An arginine in a loop of yeast Maintenance of telomere capping protein 2 (MTC2) is the most distinctive residue of the site considered here, offering both a positive charge and a long side chain to pack against. The binder is a nanobody, numbered sequentially along its chain, as is the target. All structures and outcomes are computed, and none has been checked by experiment.

Target: MGDHNLPDFQTCLKFSVTAKKSFLCMYRDSVSKEKLASSMPSTCDIQLKRAINDAYPGGGIKVTVLNSTTASLDSLATTHVKEFEIVIIPDINSLLQPDQAKLVKIMRDCTVAIEKAQSTRIFIGVVHWNNPVQPSGAAKDGDEAGKPAPKTRIFLPTSLRMGAWLKHKFWFACAPPYLDFESSTESSINTRANNSIGMAEEEKQEPESKRSIILNEEANLNDVFVGSTVRRYILDIMVHLRTHRLTYNAKAGGVYTNSLDDVVLLSRLIGLHSGKMFVSPSHVKEASRWYFPMHLELVQRSSMDSSLLYGSDPNLVDEMLEKLAKIKCEEVNEFENPLFLESLVVKNVLSKVVPPV

Starting nanobody: EVQLVESGGRLVRTGGSLRLSCAASGFTFSNYPMGWFRQAPGKEREVVAAHSETGGSYWYADFVKGRFTISRDNAKNTVYLQMNSLKPEDTAVYYCAAEDFLGSFEDHTYQHWGQGTQVTVSS

Predicted starting complex, target first:
């Protein structure tokens, strides 16, 4: 069950701040989307700002909310900030392609600025997702107990409506922060922090091991050993993902050469978080479960399946794809992962690739 | 079944204004980007304007910037195209289109089309 869940926001935030990498946050929206333009972005803004402030209460991180408009993108491109800045994009998957291309350019420039130690700006893209609309022939009024509606309604889009170049600017996707948001007055954004701070001695005298891991991770990150056999293991995983039957070969399955550096970096962070100064195969497996599902490009229809060039029946490929979608619908509750099929492919590859001893 | 029905096309004079409507049914309208396309006689269909499902991201072709405005009313499942300062070269059949409900941002994924409404701009 945990293998199919998105990683938690707090850990993903700390890893991303330490590594100076941008990430996605997946918000499930079972309510009408017409409220997203006015209410939902402000709600996720508040939750994310609160979670960031809880993680970094001493300041030193500027949090900016960027509305998904052309004017906001143009303004961001001309603004420089001396602080460590986290830019929240509350509805990143509502951007049309021209605005996505503009954002890619902005993020590329920010990456160069980080490499030159001129400024640090990372992004949290909020992806709003829903279950697919039920096909009309599958639904029946008042007679859906164990019927086709659960089996056919939960085919989630794999593209997330983001171009590949934009997706590759983010290294993984996480679950939203768990906050007690039943605050009728919103009188204090520190309701969660007050519960944590209710241990005031812990905040002022937080155990050295917890604070040391978080505060020292950048300093220690390059010292985490990655052996050549571990690097080969990562490359073996990448090859198996690229050649998996369900991945779209024309795009290398979404697994590009720069994936090696990101998975190595994430494996180091996972190892360091577990108190190790070396990367083990188990750290690589966990890094792979975080990283690859968001980047994989799966075959969505028979026209994308390269095996058809070698005589495969397109009807059988389409039937297989429908069966995979139905399996997901039967095993998922209301907190399902929009990258479930991608996660299943990664799990399958990890079960087949022999780790080093 | 997905249906898109355009209306509002008529004959107008150069410099005039016109508002097109597109009523949608058979899908959760608020979940999908919508676009307006046009096709003049002897020309390929071309994108006029597009509007994200939340309204925060939009795009206009250079030949209509400043003159046309796309908008939507999710309560009525309707997308609109307000056309001002019309020119004879705006004469075309105008179509609305929805992105495939399986979710792609690529332009050629607009697979659900209306029947079109004729706009004619006279001198």

Problem: The starting design has no reliable pose, so the contacts of its CDR1 residue Asn31 are unknown. How is binding affected by N31H?

Solution: It isn't, really, according to the prediction. His31 hydrogen-bonds to target Asn130 and, through its backbone, to Arg161, but these bonds bring no clear advantage. The start remains the best design so far.

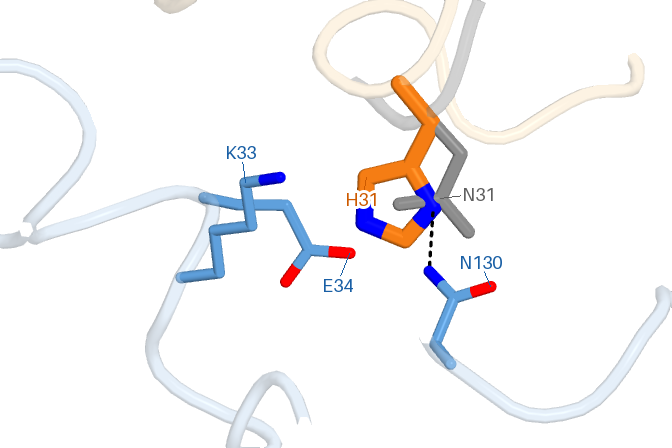
N31H with target Lys33, Glu34 and Asn130, showing the old side chain in gray, the new in orange and target residues in blue. Dashes in these pictures mark polar contacts in a single prediction; some don't hold up in repeat predictions, and the text doesn't count them.

Problem: Binder Phe105, in CDR3, likewise has no assignable contacts. Estimate whether F105Y improves, impairs or maintains binding.

Solution: It likely impairs binding, and the edit is dropped. The pose remains uncertain, so no contact explains the cost of the added hydroxyl.

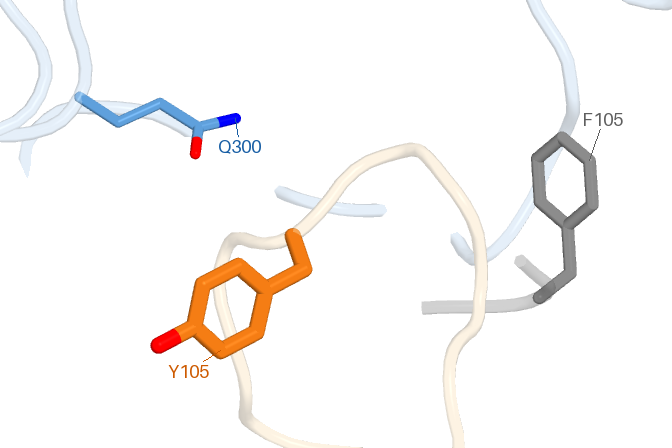
F105Y near target Gln300, with the old binder overlaid on the new pose.

Problem: Would F105L, which replaces the same ring with a branched aliphatic group, hurt how this binder sticks to the target?

Solution: No, it is actually predicted to help. The nanobody now takes a credible pose, with Leu105 against target Pro98. A smaller hydrophobic side chain probably fits this proline better than either aromatic does. F105L is carried forward.

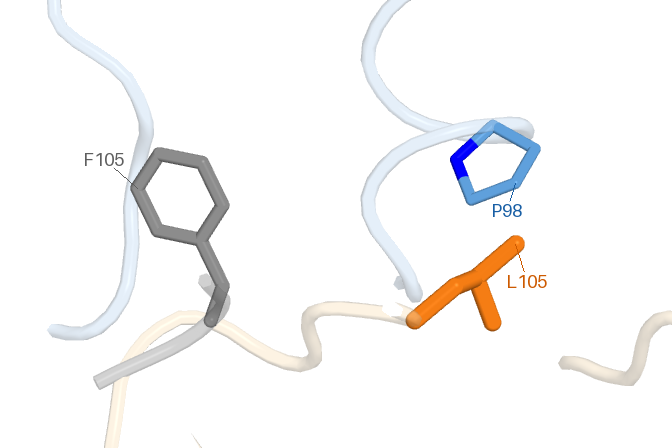
F105L beside target Pro98, with the old binder overlaid on the new pose.

Problem: Binder Ala50, in CDR2, just grazes target Leu96. Tell me whether A50W affects binding.

Solution: It seems to: predicted binding weakens sharply, and the pose becomes unreliable. There may be no room for an indole here, and Ala50 stays.

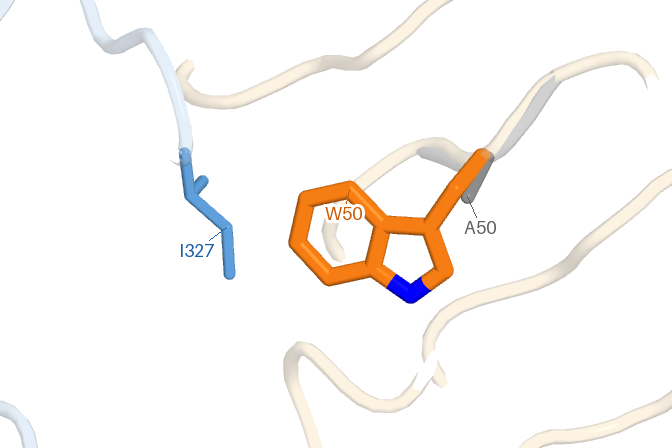
A50W near target Ile327, with the old binder overlaid on the new pose.

Problem: Threonine is a more modest replacement for that alanine beside target Leu96. Is the A50T mutant a stronger binder?

Solution: No, it is predicted to be far weaker, again without a dependable pose. Since both threonine and tryptophan fare badly, the position probably tolerates little beyond a methyl group.

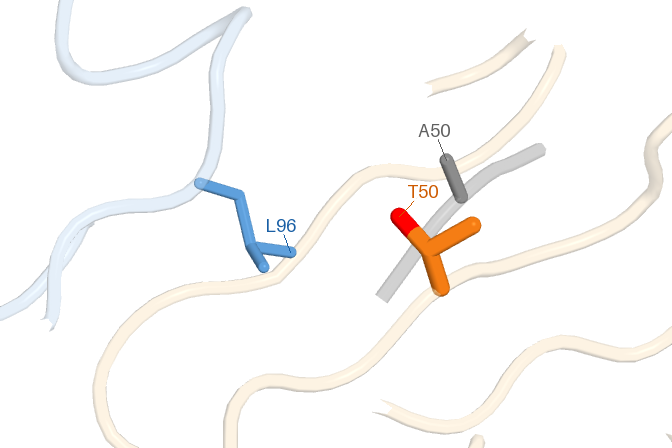
A50T beside target Leu96.

Problem: Binder Leu105 rests against target Pro98. Does L105S sacrifice binding strength?

Solution: Yes, much of the predicted strength is lost, along with the defined pose. Serine is probably too small and polar to cover the proline. Leucine, between serine and the aromatics in size, is retained.

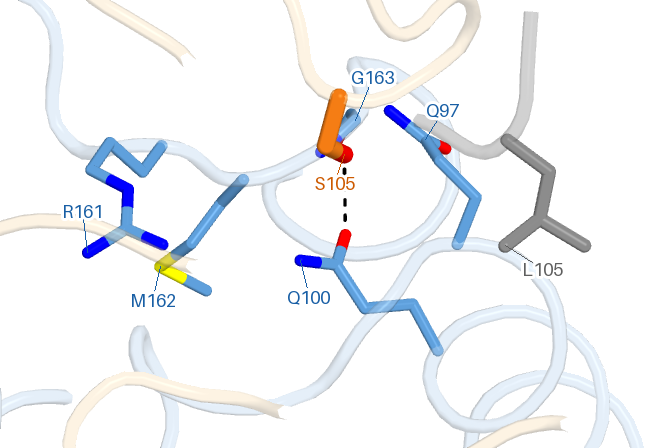
L105S near target Gln97, Gln100 and Arg161, with the old binder overlaid on the new pose.

Problem: Binder Pro33, in CDR1, lies against target Arg161. How is binding affected by P33Q?

Solution: Hardly at all in the model, and the edit is not kept. Gln33 leans on target Leu96 instead, apparently trading one contact for another of similar worth.

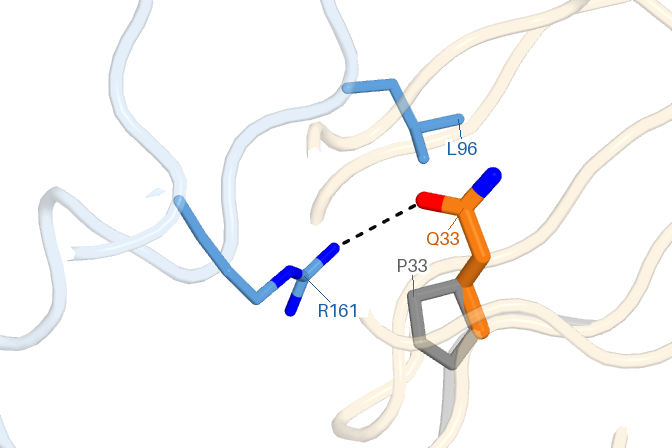
P33Q with target Leu96 and Arg161.

Problem: Tryptophan offers a much broader surface than the proline touching target Arg161. Estimate whether P33W improves, impairs or maintains binding.

Solution: It likely improves binding. Trp33 contacts target Ser94, Leu96 and Arg161 and hydrogen-bonds to the Ser94 backbone. The indole seems large enough to span surfaces that proline and glutamine reach only singly. Elsewhere, binder Ala50 settles against target Leu96, binder Glu53 meets target Ser94, and binder Ser57 gains a main-chain hydrogen bond with target Ser68. P33W/F105L becomes the best design so far.

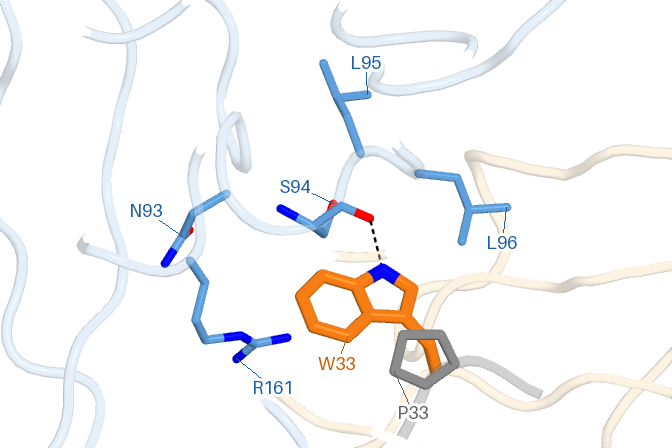
P33W with target Ser94, Leu96 and Arg161.

Problem: Binder Thr28, in CDR1, has no stable contact, Ala50 sits against target Leu96, and Phe101, in CDR3, brushes target Ser159 and Arg161. Would T28R/A50M/F101V hurt binding?

Solution: Yes, it is predicted to hurt badly, leaving no trustworthy pose, and all three edits are dropped. Crowding by Met50 would fit the earlier results, but this mutant cannot isolate a cause.

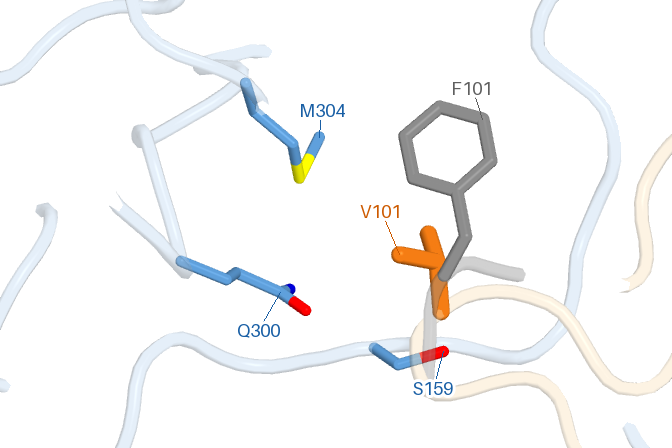
F101V near target Ser159, Gln300 and Met304, with the old binder overlaid on the new pose.

Problem: Binder Ser57, in CDR2, touches target Leu95 and hydrogen-bonds to Asp99 and the backbones of Ser68 and Leu96. In CDR3, Phe101 skims target Ser159 and Arg161, while binder Leu102 lies on target Arg161 and Met162 and bonds through its backbone to Gln100. Tell me whether S57I/F101H/L102Q affects binding.

Solution: It seems to: modelled binding weakens greatly, no convincing pose emerges, and the edits are discarded. Losing the serine hydroxyl or either hydrophobic CDR3 side chain could be responsible.

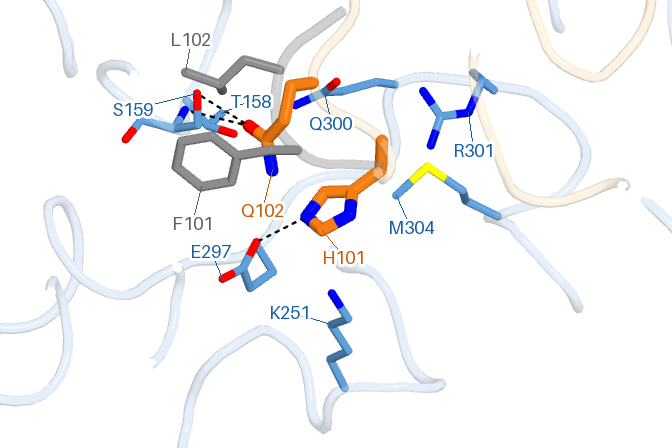
F101H/L102Q near target Thr158, Ser159 and Gln300, with the old binder overlaid on the new pose.

Problem: Binder Glu53, in CDR2, forms salt bridges with target Lys33 and Arg161 and touches Ser94, but sits near the like charge of Asp91. Is the E53N mutant a stronger binder?

Solution: No, it is expected to bind about as well. Asn53 only grazes target Ser94 and Arg161, and nearby contacts shift, with binder Trp33 leaving target Arg161 and reaching Leu95. Relief of repulsion may offset the lost salt bridges. Glu53 stays.

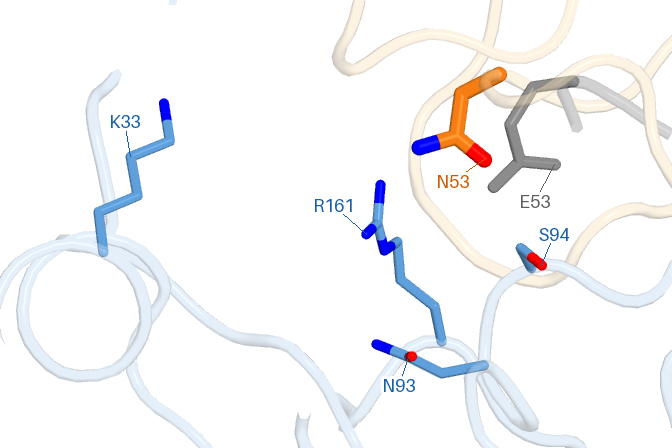
E53N with target Lys33, Ser94 and Arg161.

Problem: Binder Thr54, in CDR2, touches target Leu36 and hydrogen-bonds to Ser94. Does T54H sacrifice binding strength?

Solution: No, predicted strength is preserved. His54 meets target Ala37 and hydrogen-bonds to Asp91. The binder also gains contacts with target Lys33 and Glu34, but its Leu102 loses hold of target Gln100, Arg161 and Met162. These shifts plausibly cancel, and Thr54 is retained.

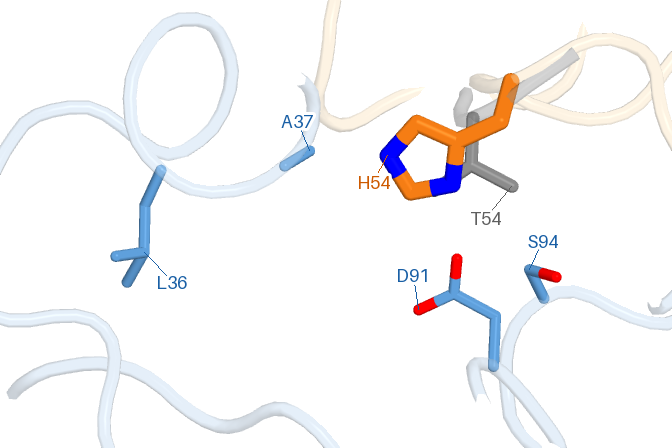
T54H with target Leu36, Ala37, Asp91 and Ser94.

Problem: In CDR2, Ser52 lightly touches target Ser94 and Leu96. Binder Tyr58 rests on target Thr70 and bonds to it through its own backbone, and binder Trp59 covers target Pro98. How is binding affected by S52H/Y58H/W59F?

Solution: Very negatively, the prediction suggests. The mutant cannot be placed with confidence and is set aside. Added bulk at 52 or smaller rings at 58 and 59 may be to blame, but their effects cannot be separated.

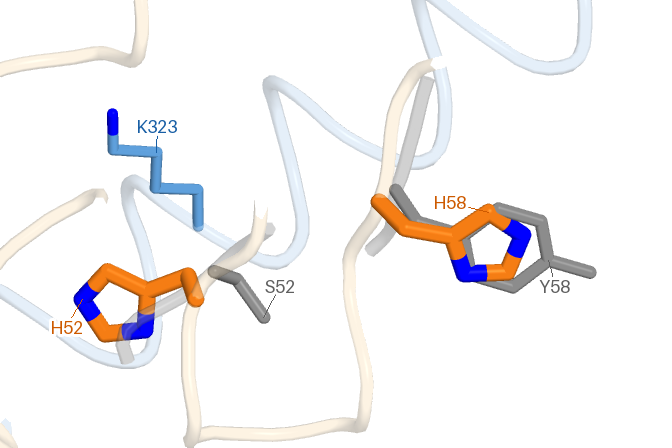
S52H/Y58H near target Lys323, with the old binder overlaid on the new pose.

Problem: Binder Gly56, in CDR2, makes backbone-to-backbone hydrogen bonds with target Thr69 and Thr70. Estimate whether G56Q improves, impairs or maintains binding.

Solution: It likely improves binding, and the edit is kept. Gln56 preserves those bonds and adds another from its backbone to Thr70, while binder Ser57 loses its bond with target Ser68. No contact by the new side chain explains the gain, though replacing flexible glycine may steady the loop.

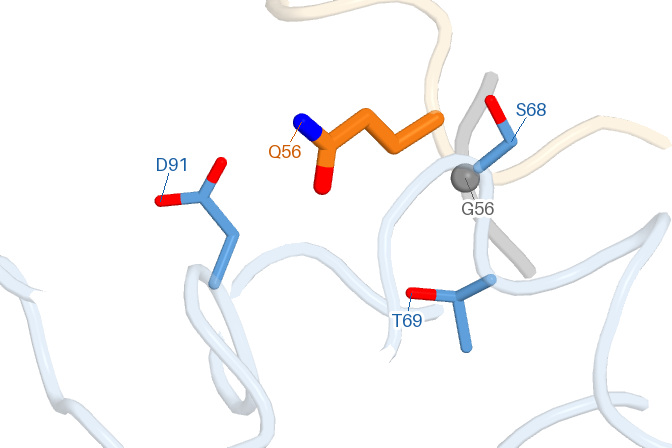
G56Q with target Ser68, Thr69 and Asp91.

The best design overall is P33W/G56Q/F105L. It ranks far above the start, with a moderately confident predicted interface.

Final nanobody: EVQLVESGGRLVRTGGSLRLSCAASGFTFSNYWMGWFRQAPGKEREVVAAHSETGQSYWYADFVKGRFTISRDNAKNTVYLQMNSLKPEDTAVYYCAAEDFLGSLEDHTYQHWGQGTQVTVSS

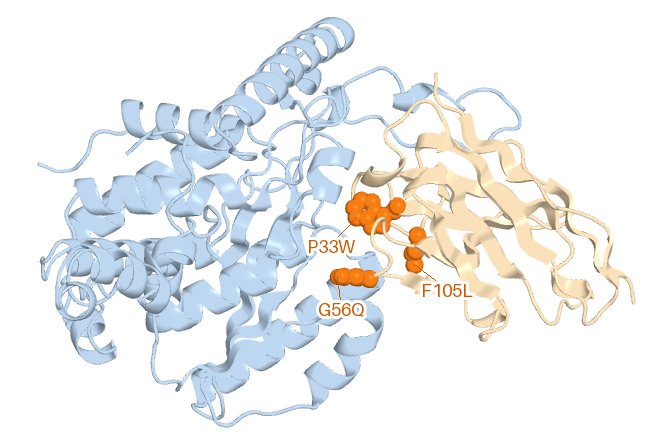
The final complex, with the target pale blue, the binder pale orange and side chains that differ from the start as orange spheres.

Against MTC2, the predictions favor a broad aromatic at binder position 33, spanning target Ser94, Leu96 and Arg161, and a medium aliphatic at 105, against target Pro98. They prefer alanine at 50, and glutamine over glycine at 56, where the backbone pairs with target Thr69 and Thr70.

Binder Ser57, Tyr58, Trp59, Phe101 and Leu102 also carry the modelled interface, so the serine hydroxyl and these hydrophobic surfaces look worth keeping, although they are tested only in groups. Binder Glu53 and Asp100 form salt bridges with target Arg161 and Arg153, respectively, yet position 53 tolerates asparagine, just as 31 and 54 tolerate histidine. The predictions argue against enlarging position 50 or putting an aromatic or serine at 105.